# Designing a minibinder for an alphaproteobacterial adenylate cyclase

How does a small protein grip a surface made largely of loops, where arginines and acidic side chains lie among leucines, valines and tyrosines? Covering the nonpolar groups sheds water, but burying a charge without a partner is costly. This site on an adenylate cyclase from Alphaproteobacteria poses that problem for an 82-residue minibinder.

Target sequence: MAKEIERKFLVRNDSWRQNVTSQTSLRQAYLSVDTDRSVRVRTSNNHSAKLTIKFGSGTITRDEFEYPIPHEDALEMIEFAQGNVIEKTRYTVDYHGFTWEIDVFEGAYRGLVIAEVEMQSETDQPRQPEWIGREVTGDRRYSNQALATERLVPERVHAISH

Starting binder: MKKKKRKLTKKQEKALERLKVFGYIFVVDDDYEPPPEPKNKEEAIKVLKEIYEYLKKNPEKFSDYANKFKDEMEKYIKELEK

The predicted pose of the binder on its target:
């Protein structure tokens, strides 16, 4: 899957919960953030972890490399977070041939709910469920990076948060 | 005693930070775009109060999630008014 085509939406209400097919608890943090690259660690269900390295600035097309890593290493890496640790539960919902991912945020962003749908081509026209609100595709306010590193002063800002 | 120019306490700084999250991230929804975020803290507080008042007057324009946080916004606004 060399190209990812996705759309992102705010979510209006909880009616999607009746159709959930899976859920995953996520904790993620950025280890390094620069204008043209980032390094992110993410744990899933307190069990598995991935390291993600992205290249590209200000574009929708990005080079992304993702590697499974030991969960214990990820726990140690998270302590070196640049910015805040993002905590959320990701739910999946199937709707008229497309899979939607609904992220319910915890902690500092508690109450924020964002949905994404991945498409196979730019011509795909996913049917939009009634619980979908404003499309925020490409809106930087709702990127994981901006939420983690740009909106809030990190918790415990002493020597730990370089 | 310092000059009459307003300085925020630590508690008020935290309240402003939280209010910005609600005002510029949570309440962005259908048919509403908040004003540009001011650099000046006094202007920011004024704009965030206006956003809160708009949310109160127009609950149907906003998600159930955004509407749940009206009381949180009010709490932070009251802290800033102390």
């Amino acid at each position: 899957m060399a190209k990812e085509i996705e759309r992102k939406f705010l979510v209006r209400n909880d009616s999607w919960r009746q159709n959930v097919t899976s859920q995953t608890s996520l904790r993620q943090a950025y280890l390094s953030v620069d204008t043209d690259r980032s390094v992110r660690v993410r744990t899933s269900n307190n069990h598995s972890a991935k390291l993600t390295i992205k290249f590209g600035s200000g574009t929708i097309t990005r080079d992304e490399f993702e590697y499974p890593i030991p969960h214990e290493d990820a726990l140690e890496m998270i302590e070196f977070a640049q910015g805040n640790v993002i905590e959320k539960t990701r739910y999946t919902v199937d709707y008229h041939g497309f899979t939607w991912e609904i992220d319910v945020f915890e902690g500092a962003y508690r109450g924020l709910v964002i949905a994404e749908v991945e498409m196979q081509s730019e011509t795909d026209q996913p049917r939009q469920p009634e619980w979908i609100g404003r499309e925020v595709t490409g809106d930087r306010r709702y990127s994981n990076q901006a939420l983690a590193t740009e909106r809030l002063v990190p918790e415990r800002v002493h020597a730990i948060s370089h | 005693m310092k000059k009459k120019k307003r300085k925020l306490t630590k508690k008020q700084e935290k309240a402003l930070e939280r209010l910005k999250v609600f005002g510029y991230i949570f309440v962005v929804d259908d048919d509403y775009e908040p004003p540009p975020e001011p650099k000046n803290k006094e202007e920011a507080i004024k704009v965030l109060k206006e956003i809160y008042e708009y949310l109160k007057k127009n609950p149907e324009k906003f998600s159930d999630y955004a509407n749940k946080f009206k009381d949180e916004m009010e709490k932070y606004i009251k802290e800033l008014e102390k």

All structures, and all verdicts on whether binding rises, falls or holds, are computed rather than measured. Target residues are always identified as such, and the rest are the binder's.

## Round 1

Briefly, what does V28I+E37W+Y65E do to binding?

It is predicted to impair it severely. Tyr65, in helix 3, lies against target residues Val11 through Asp14 and hydrogen-bonds to the target's Asp14, Trp16 and Asn13 backbone. Glu65 makes none of those bonds. In the loop, Trp37 gives up a salt bridge to target Arg151, and Ile28 moves to target Arg12. The binder shifts as well. Losing the tyrosine is a plausible cause, though it is not tested alone.

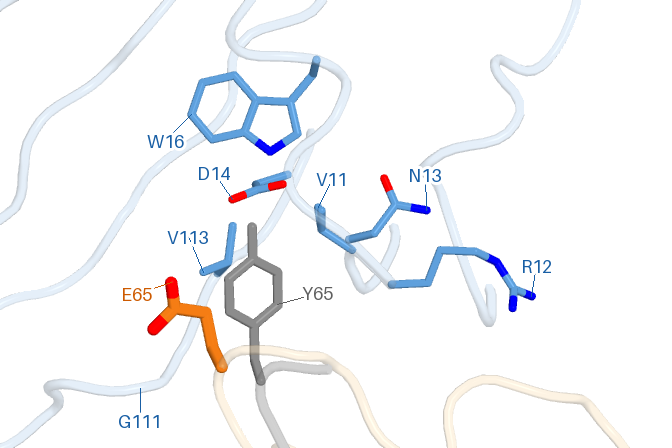
Y65E near target Arg12, Asn13, Asp14 and Trp16, with the old side chain gray, the new one orange and target residues blue. In every panel, a dashed line is a polar contact in that particular model; a bond that most other predictions lack is treated as absent in the text.

## Round 2

Is this binder improved by K20A+I25L+F26M?

It appears so in the prediction, and all three helix 1 substitutions are kept. Ala20 trades a backbone hydrogen bond to target Arg151 for contact with target Leu152. Leu25 still meets the target's Leu112 and Tyr142 and adds its Tyr109 and Leu152, while Met26 covers less than the phenylalanine. A better nonpolar fit may explain the shared gain.

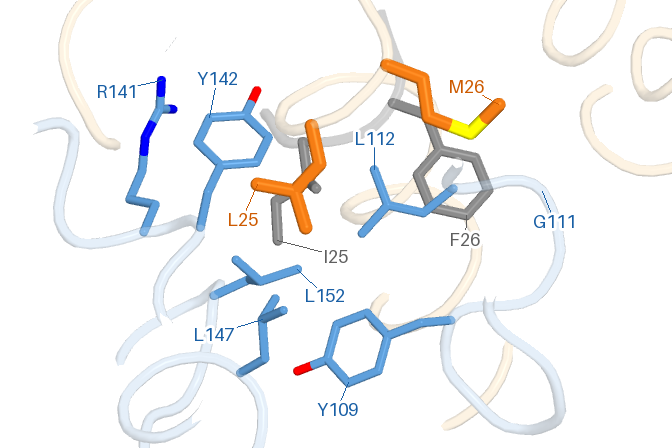
I25L and F26M among target Tyr109, Gly111, Leu112, Tyr142 and Leu152.

## Round 3

I need a binder at least as good as the best design so far. Does F69Q+K75E clear that bar?

Yes, it is predicted to surpass it, and both substitutions carry forward. In helix 3, Phe69 rests on target Arg110 and Gly111, whereas Gln69 hydrogen-bonds to that arginine's backbone. An amide may suit exposed loop backbone better than a ring. Position 75 has no lasting contact either way, but could contribute. Elsewhere, Asp30 gains a salt bridge to target Arg134.

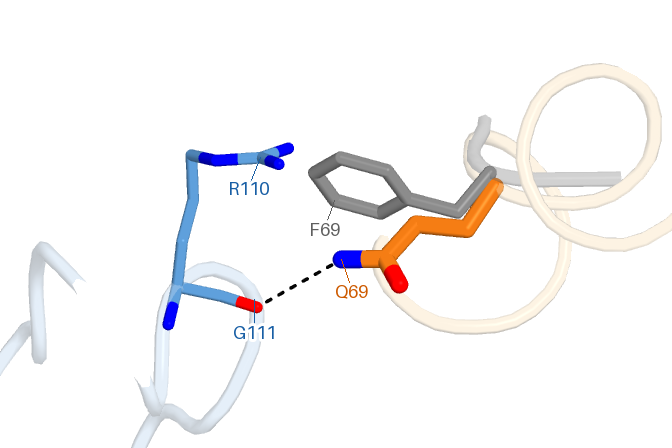
F69Q beside target Arg110 and Gly111.

## Round 4

Would Y24F+P34K+Y76L make the binder hold the target any differently?

No, predicted binding is essentially unchanged, and the substitutions are not adopted. Residue 24 bonds to target Arg141 through its backbone, which needs no tyrosine hydroxyl. Lys34 brings a positive loop charge near that arginine, and Leu76 loses a glancing contact with target Arg110, at no evident net cost.

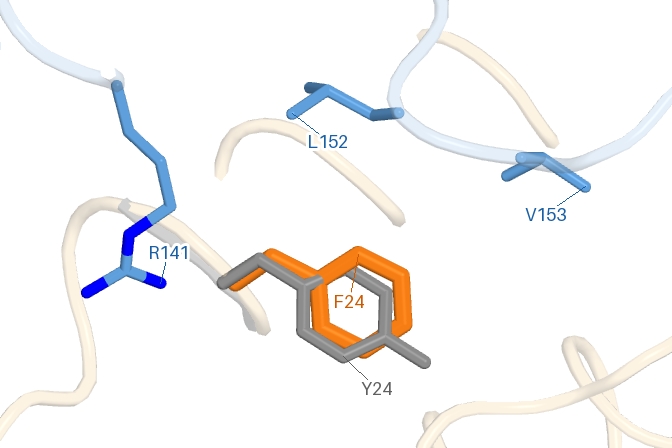
Y24F beside target Arg141, Leu152 and Val153.

## Round 5

Following S63N+Y65F+K68H, how does the binder compare with the best design so far?

Its computed binding is far worse. Lacking the hydroxyl, Phe65 loses the hydrogen bonds to target Asn13, Asp14 and Trp16 and lies on target Arg110 and Gly111 as the binder repositions. Asn63 adds a bond to the target's Gly111 backbone, and His68 makes no stable contact. Together with round 1, this suggests that the tyrosine is an anchor, although neither round isolates it.

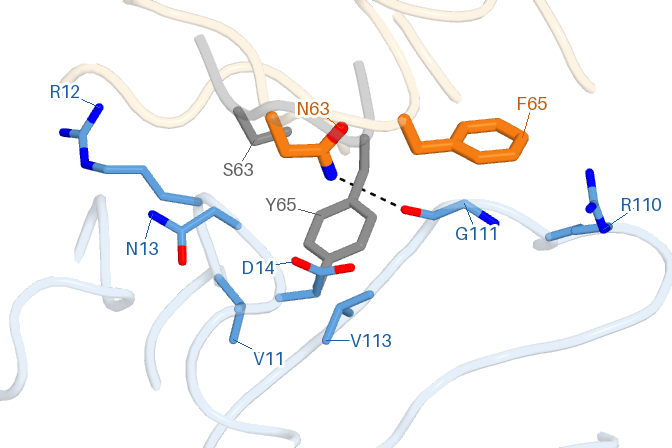
Y65F and S63N near target Arg12, Asn13, Asp14, Arg110 and Gly111.

## Round 6

After Y24E, how well does this binder bind?

Probably less well than before, by the prediction. The backbone bond to target Arg141 survives, but Glu24 forms no salt bridge, and Asp30 loses its own to target Arg134. Since phenylalanine seems tolerated here, a ring of that size may fit better than a charge.

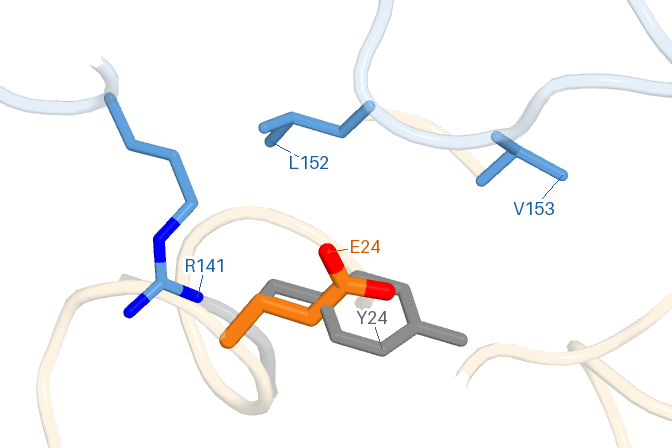
Y24E beside target Arg141, Leu152 and Val153.

## Round 7

In short, what does L25F do to binding?

It impairs modelled binding. Phe25 reaches target Arg141 and Leu147 but leaves target Tyr109 and Leu112, and Met26 also comes off that last residue. The rigid ring seems a poorer shape for this patch than branched leucine.

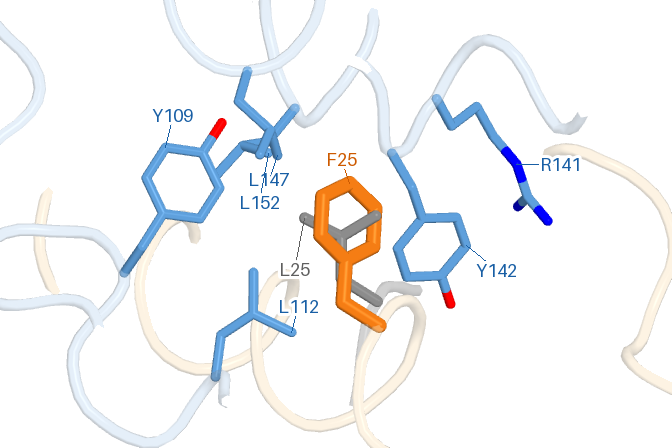
L25F among target Tyr109, Leu112, Arg141, Tyr142, Leu147 and Leu152.

## Round 8

Is the binder improved by V21N+Y24W+M26Y?

It appears not, as predicted binding worsens greatly. Val21 sits against target Tyr109 and Leu152, while polar Asn21 only grazes the latter. Trp24 switches its backbone bond from target Arg141 to target Tyr142. Tyr26 bonds to the target's Arg110 backbone but leaves its Leu112. Helix 1 probably suffers from the combined loss of nonpolar contact.

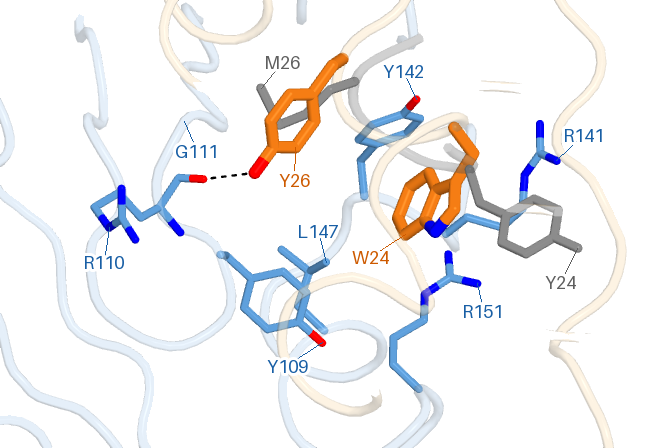
M26Y and Y24W near target Tyr109, Arg110, Gly111, Arg141 and Tyr142.

## Round 9

Does L55Y at least match the best design so far?

Yes, it is computed to bind better, and it is kept. Neither leucine nor tyrosine at this helix 2 position stays in touch with the target. Lys68 gains a salt bridge to target Asp14 while other contacts lapse, so the effect is presumably indirect and has no clear explanation.

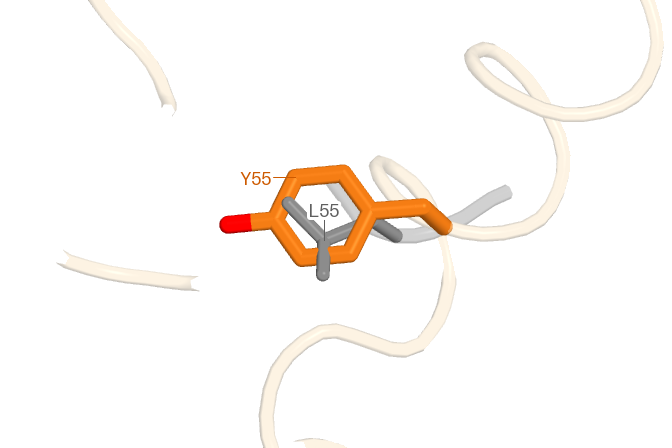
L55Y, with no target residue close enough to be drawn.

## Round 10

Would A20R+D64K leave the design binding any differently?

Yes, it is expected to bind more weakly. Arg20 still touches target Leu152, and Lys64 keeps the backbone pairing with target Arg12. However, the binder shifts, and Leu25 leaves target Leu112 and Leu152. Extra positive charge may be unwelcome on this arginine-rich surface.

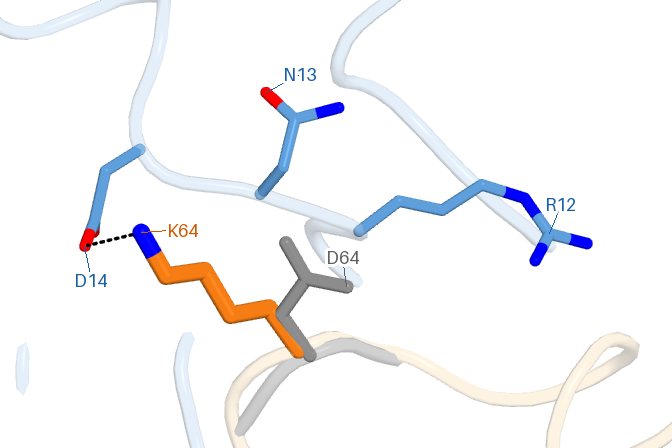
D64K beside target Arg12, Asn13 and Asp14.

## Round 11

Following K41W+D64E, how does binding compare with the best design so far?

It is predicted to be worse. In helix 2, Lys41 lies against target Glu155, whereas Trp41 meets target Val157. Glu64 preserves the aspartate's contacts. The binder moves, and Tyr24 and Leu25 both lose target Arg141, which may outweigh new contacts with target His158.

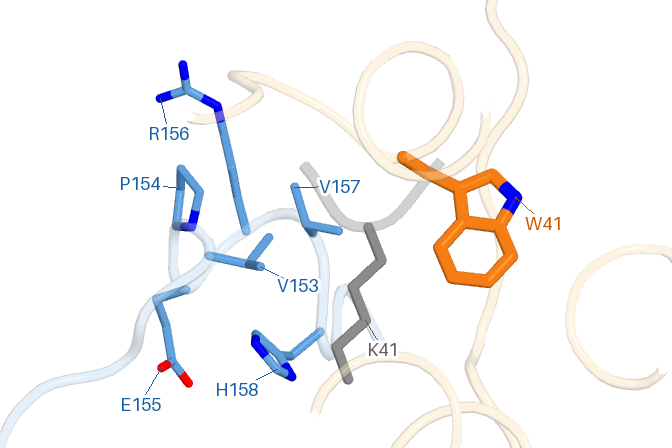
K41W near target Glu155, Arg156, Val157 and His158.

## Round 12

After R6D, how well does the design bind?

Probably less well, according to the computation. Neither side chain at this loop position holds the target steadily, so direct contacts do not explain the result. Farther away, Val28 slides from target Arg134 onto target Arg12, and Asp30 loses its salt bridge.

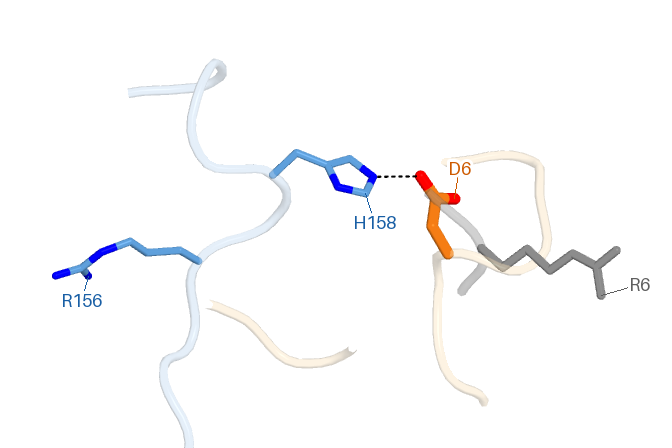
R6D with target Arg156 and His158.

## Round 13

Briefly, how does L25N+V28I affect binding?

Predicted binding falls sharply. Asn25 bonds to the target's Gly111 backbone and keeps its Leu112, but abandons its Tyr109, Arg141, Tyr142 and Leu152. Ile28 exchanges target Arg134 for target Arg12, and the binder settles differently. A small amide is likely a poor match for the nonpolar patch, though Ile28, also present in round 1, may share the blame.

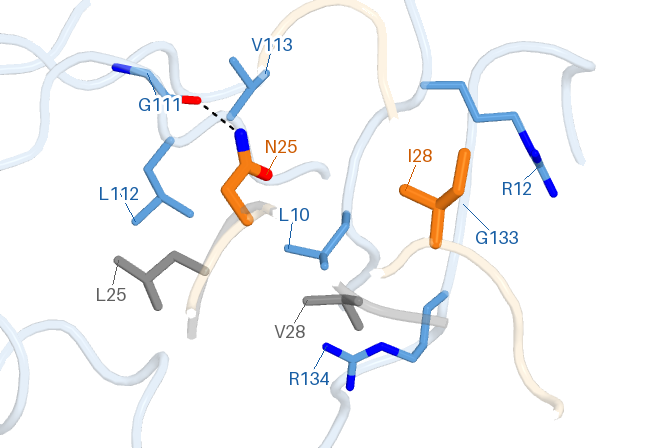
L25N and V28I near target Arg12, Gly111, Leu112 and Arg134, with the old binder laid onto the new pose.

## Round 14

Is this design improved by R6E+V28W+D29E?

Apparently not, since modelled binding worsens. Val28 rests on target Arg134, but the much larger Trp28 only brushes it and nearby residues. Glu6 and Glu29 make faint contacts, and the Asp30 salt bridge breaks. The loop may accommodate bulk poorly, but replacing Arg6 could also contribute.

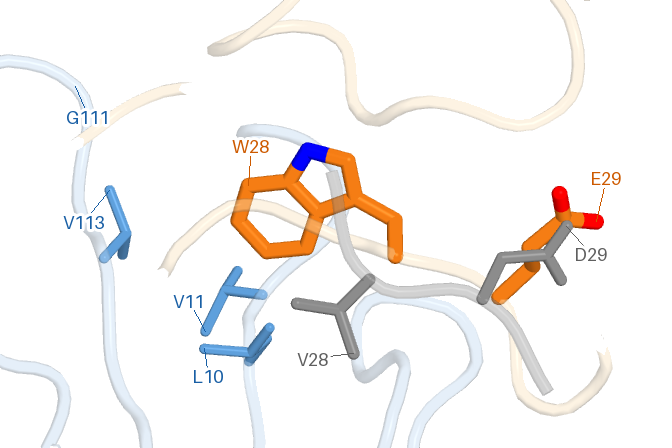
V28W and D29E near target Leu10, Val11, Gly111 and Val113, with the old binder laid onto the new pose.

## Round 15

I want to equal or beat the best design so far. Does L25Y+K41G manage that?

No, it is predicted to fall short. Like phenylalanine, Tyr25 gains target Leu147 and loses target Tyr109, and it also drops the backbone bond to target Tyr142. Gly41 has no side chain to lay against target Glu155. Either change could matter.

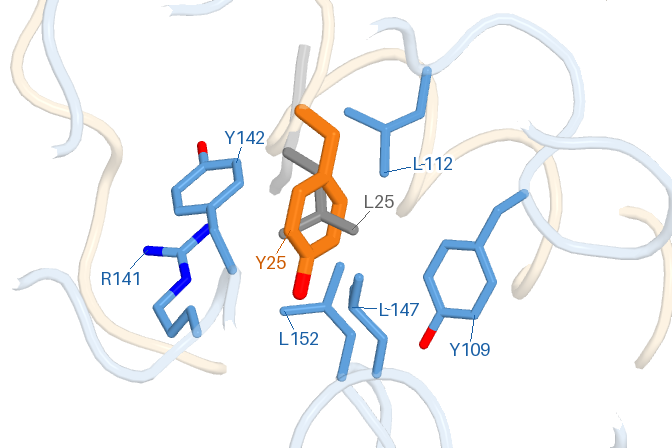
L25Y among target Tyr109, Leu112, Tyr142, Leu147 and Leu152.

## Round 16

Would K41W alone change how the binder holds the target?

Yes, the predicted hold is weaker. Trp41 touches target Glu155 and Arg156, yet Tyr24 and Leu25 again lose target Arg141. Flexible, positive lysine may better suit the neighbouring glutamate. This substitution could account for round 11, leaving the effect of D64E unknown.

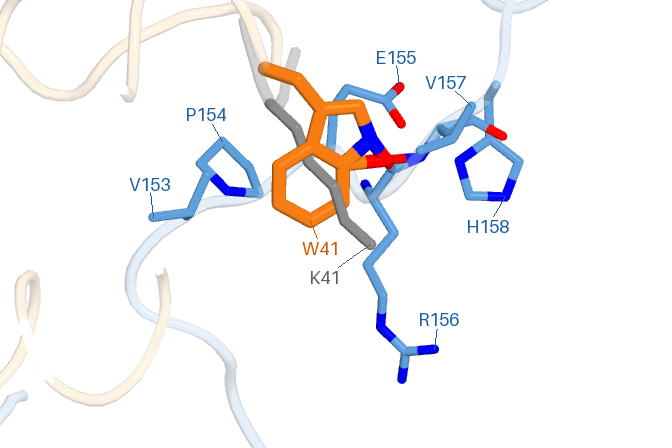
K41W beside target Pro154, Glu155, Arg156 and Val157.

## Which design comes out best?

The round 9 design does, carrying K20A+I25L+F26M+L55Y+F69Q+K75E. It is predicted to bind far better than the start, with a confidently modelled interface.

Final binder: MKKKKRKLTKKQEKALERLAVFGYLMVVDDDYEPPPEPKNKEEAIKVLKEIYEYYKKNPEKFSDYANKQKDEMEEYIKELEK

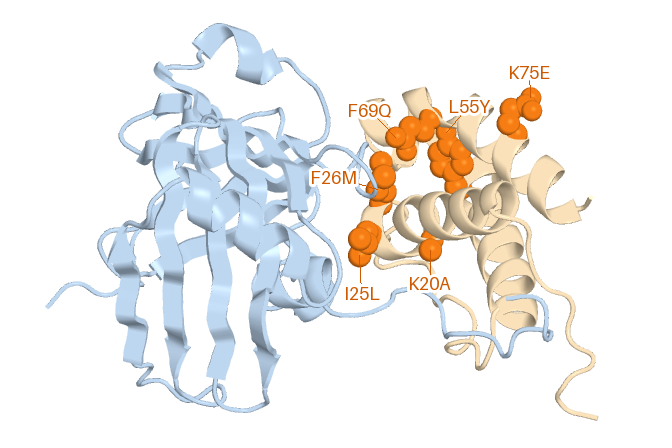
The final complex, with the target pale blue, the binder pale orange and side chains that differ from the start as orange spheres.

## What does this target want from a binder?

The predictions favor modestly sized nonpolar side chains on helix 1. Ala20, Val21, Leu25 and Met26 cover the target's Tyr109, Gly111, Leu112, Tyr142 and Leu152, supported by tyrosine or perhaps phenylalanine at position 24.

On helix 3, they favor Tyr65 for its combination of packing and hydrogen bonds around target Asp14 and Trp16. Polar partners complete the interface: Asp30 for target Arg134, Glu42 for target Arg156, the Asp64 backbone for target Arg12, Lys68 for target Asp14, and Gln69 and Glu72 for target Arg110.

Single substitutions argue against Phe25, Glu24, Trp41 and Asp6. With less certainty, combined ones argue against replacing Tyr65, putting asparagine at 21 or 25, enlarging Val28, or adding positive charge at 20 and 64.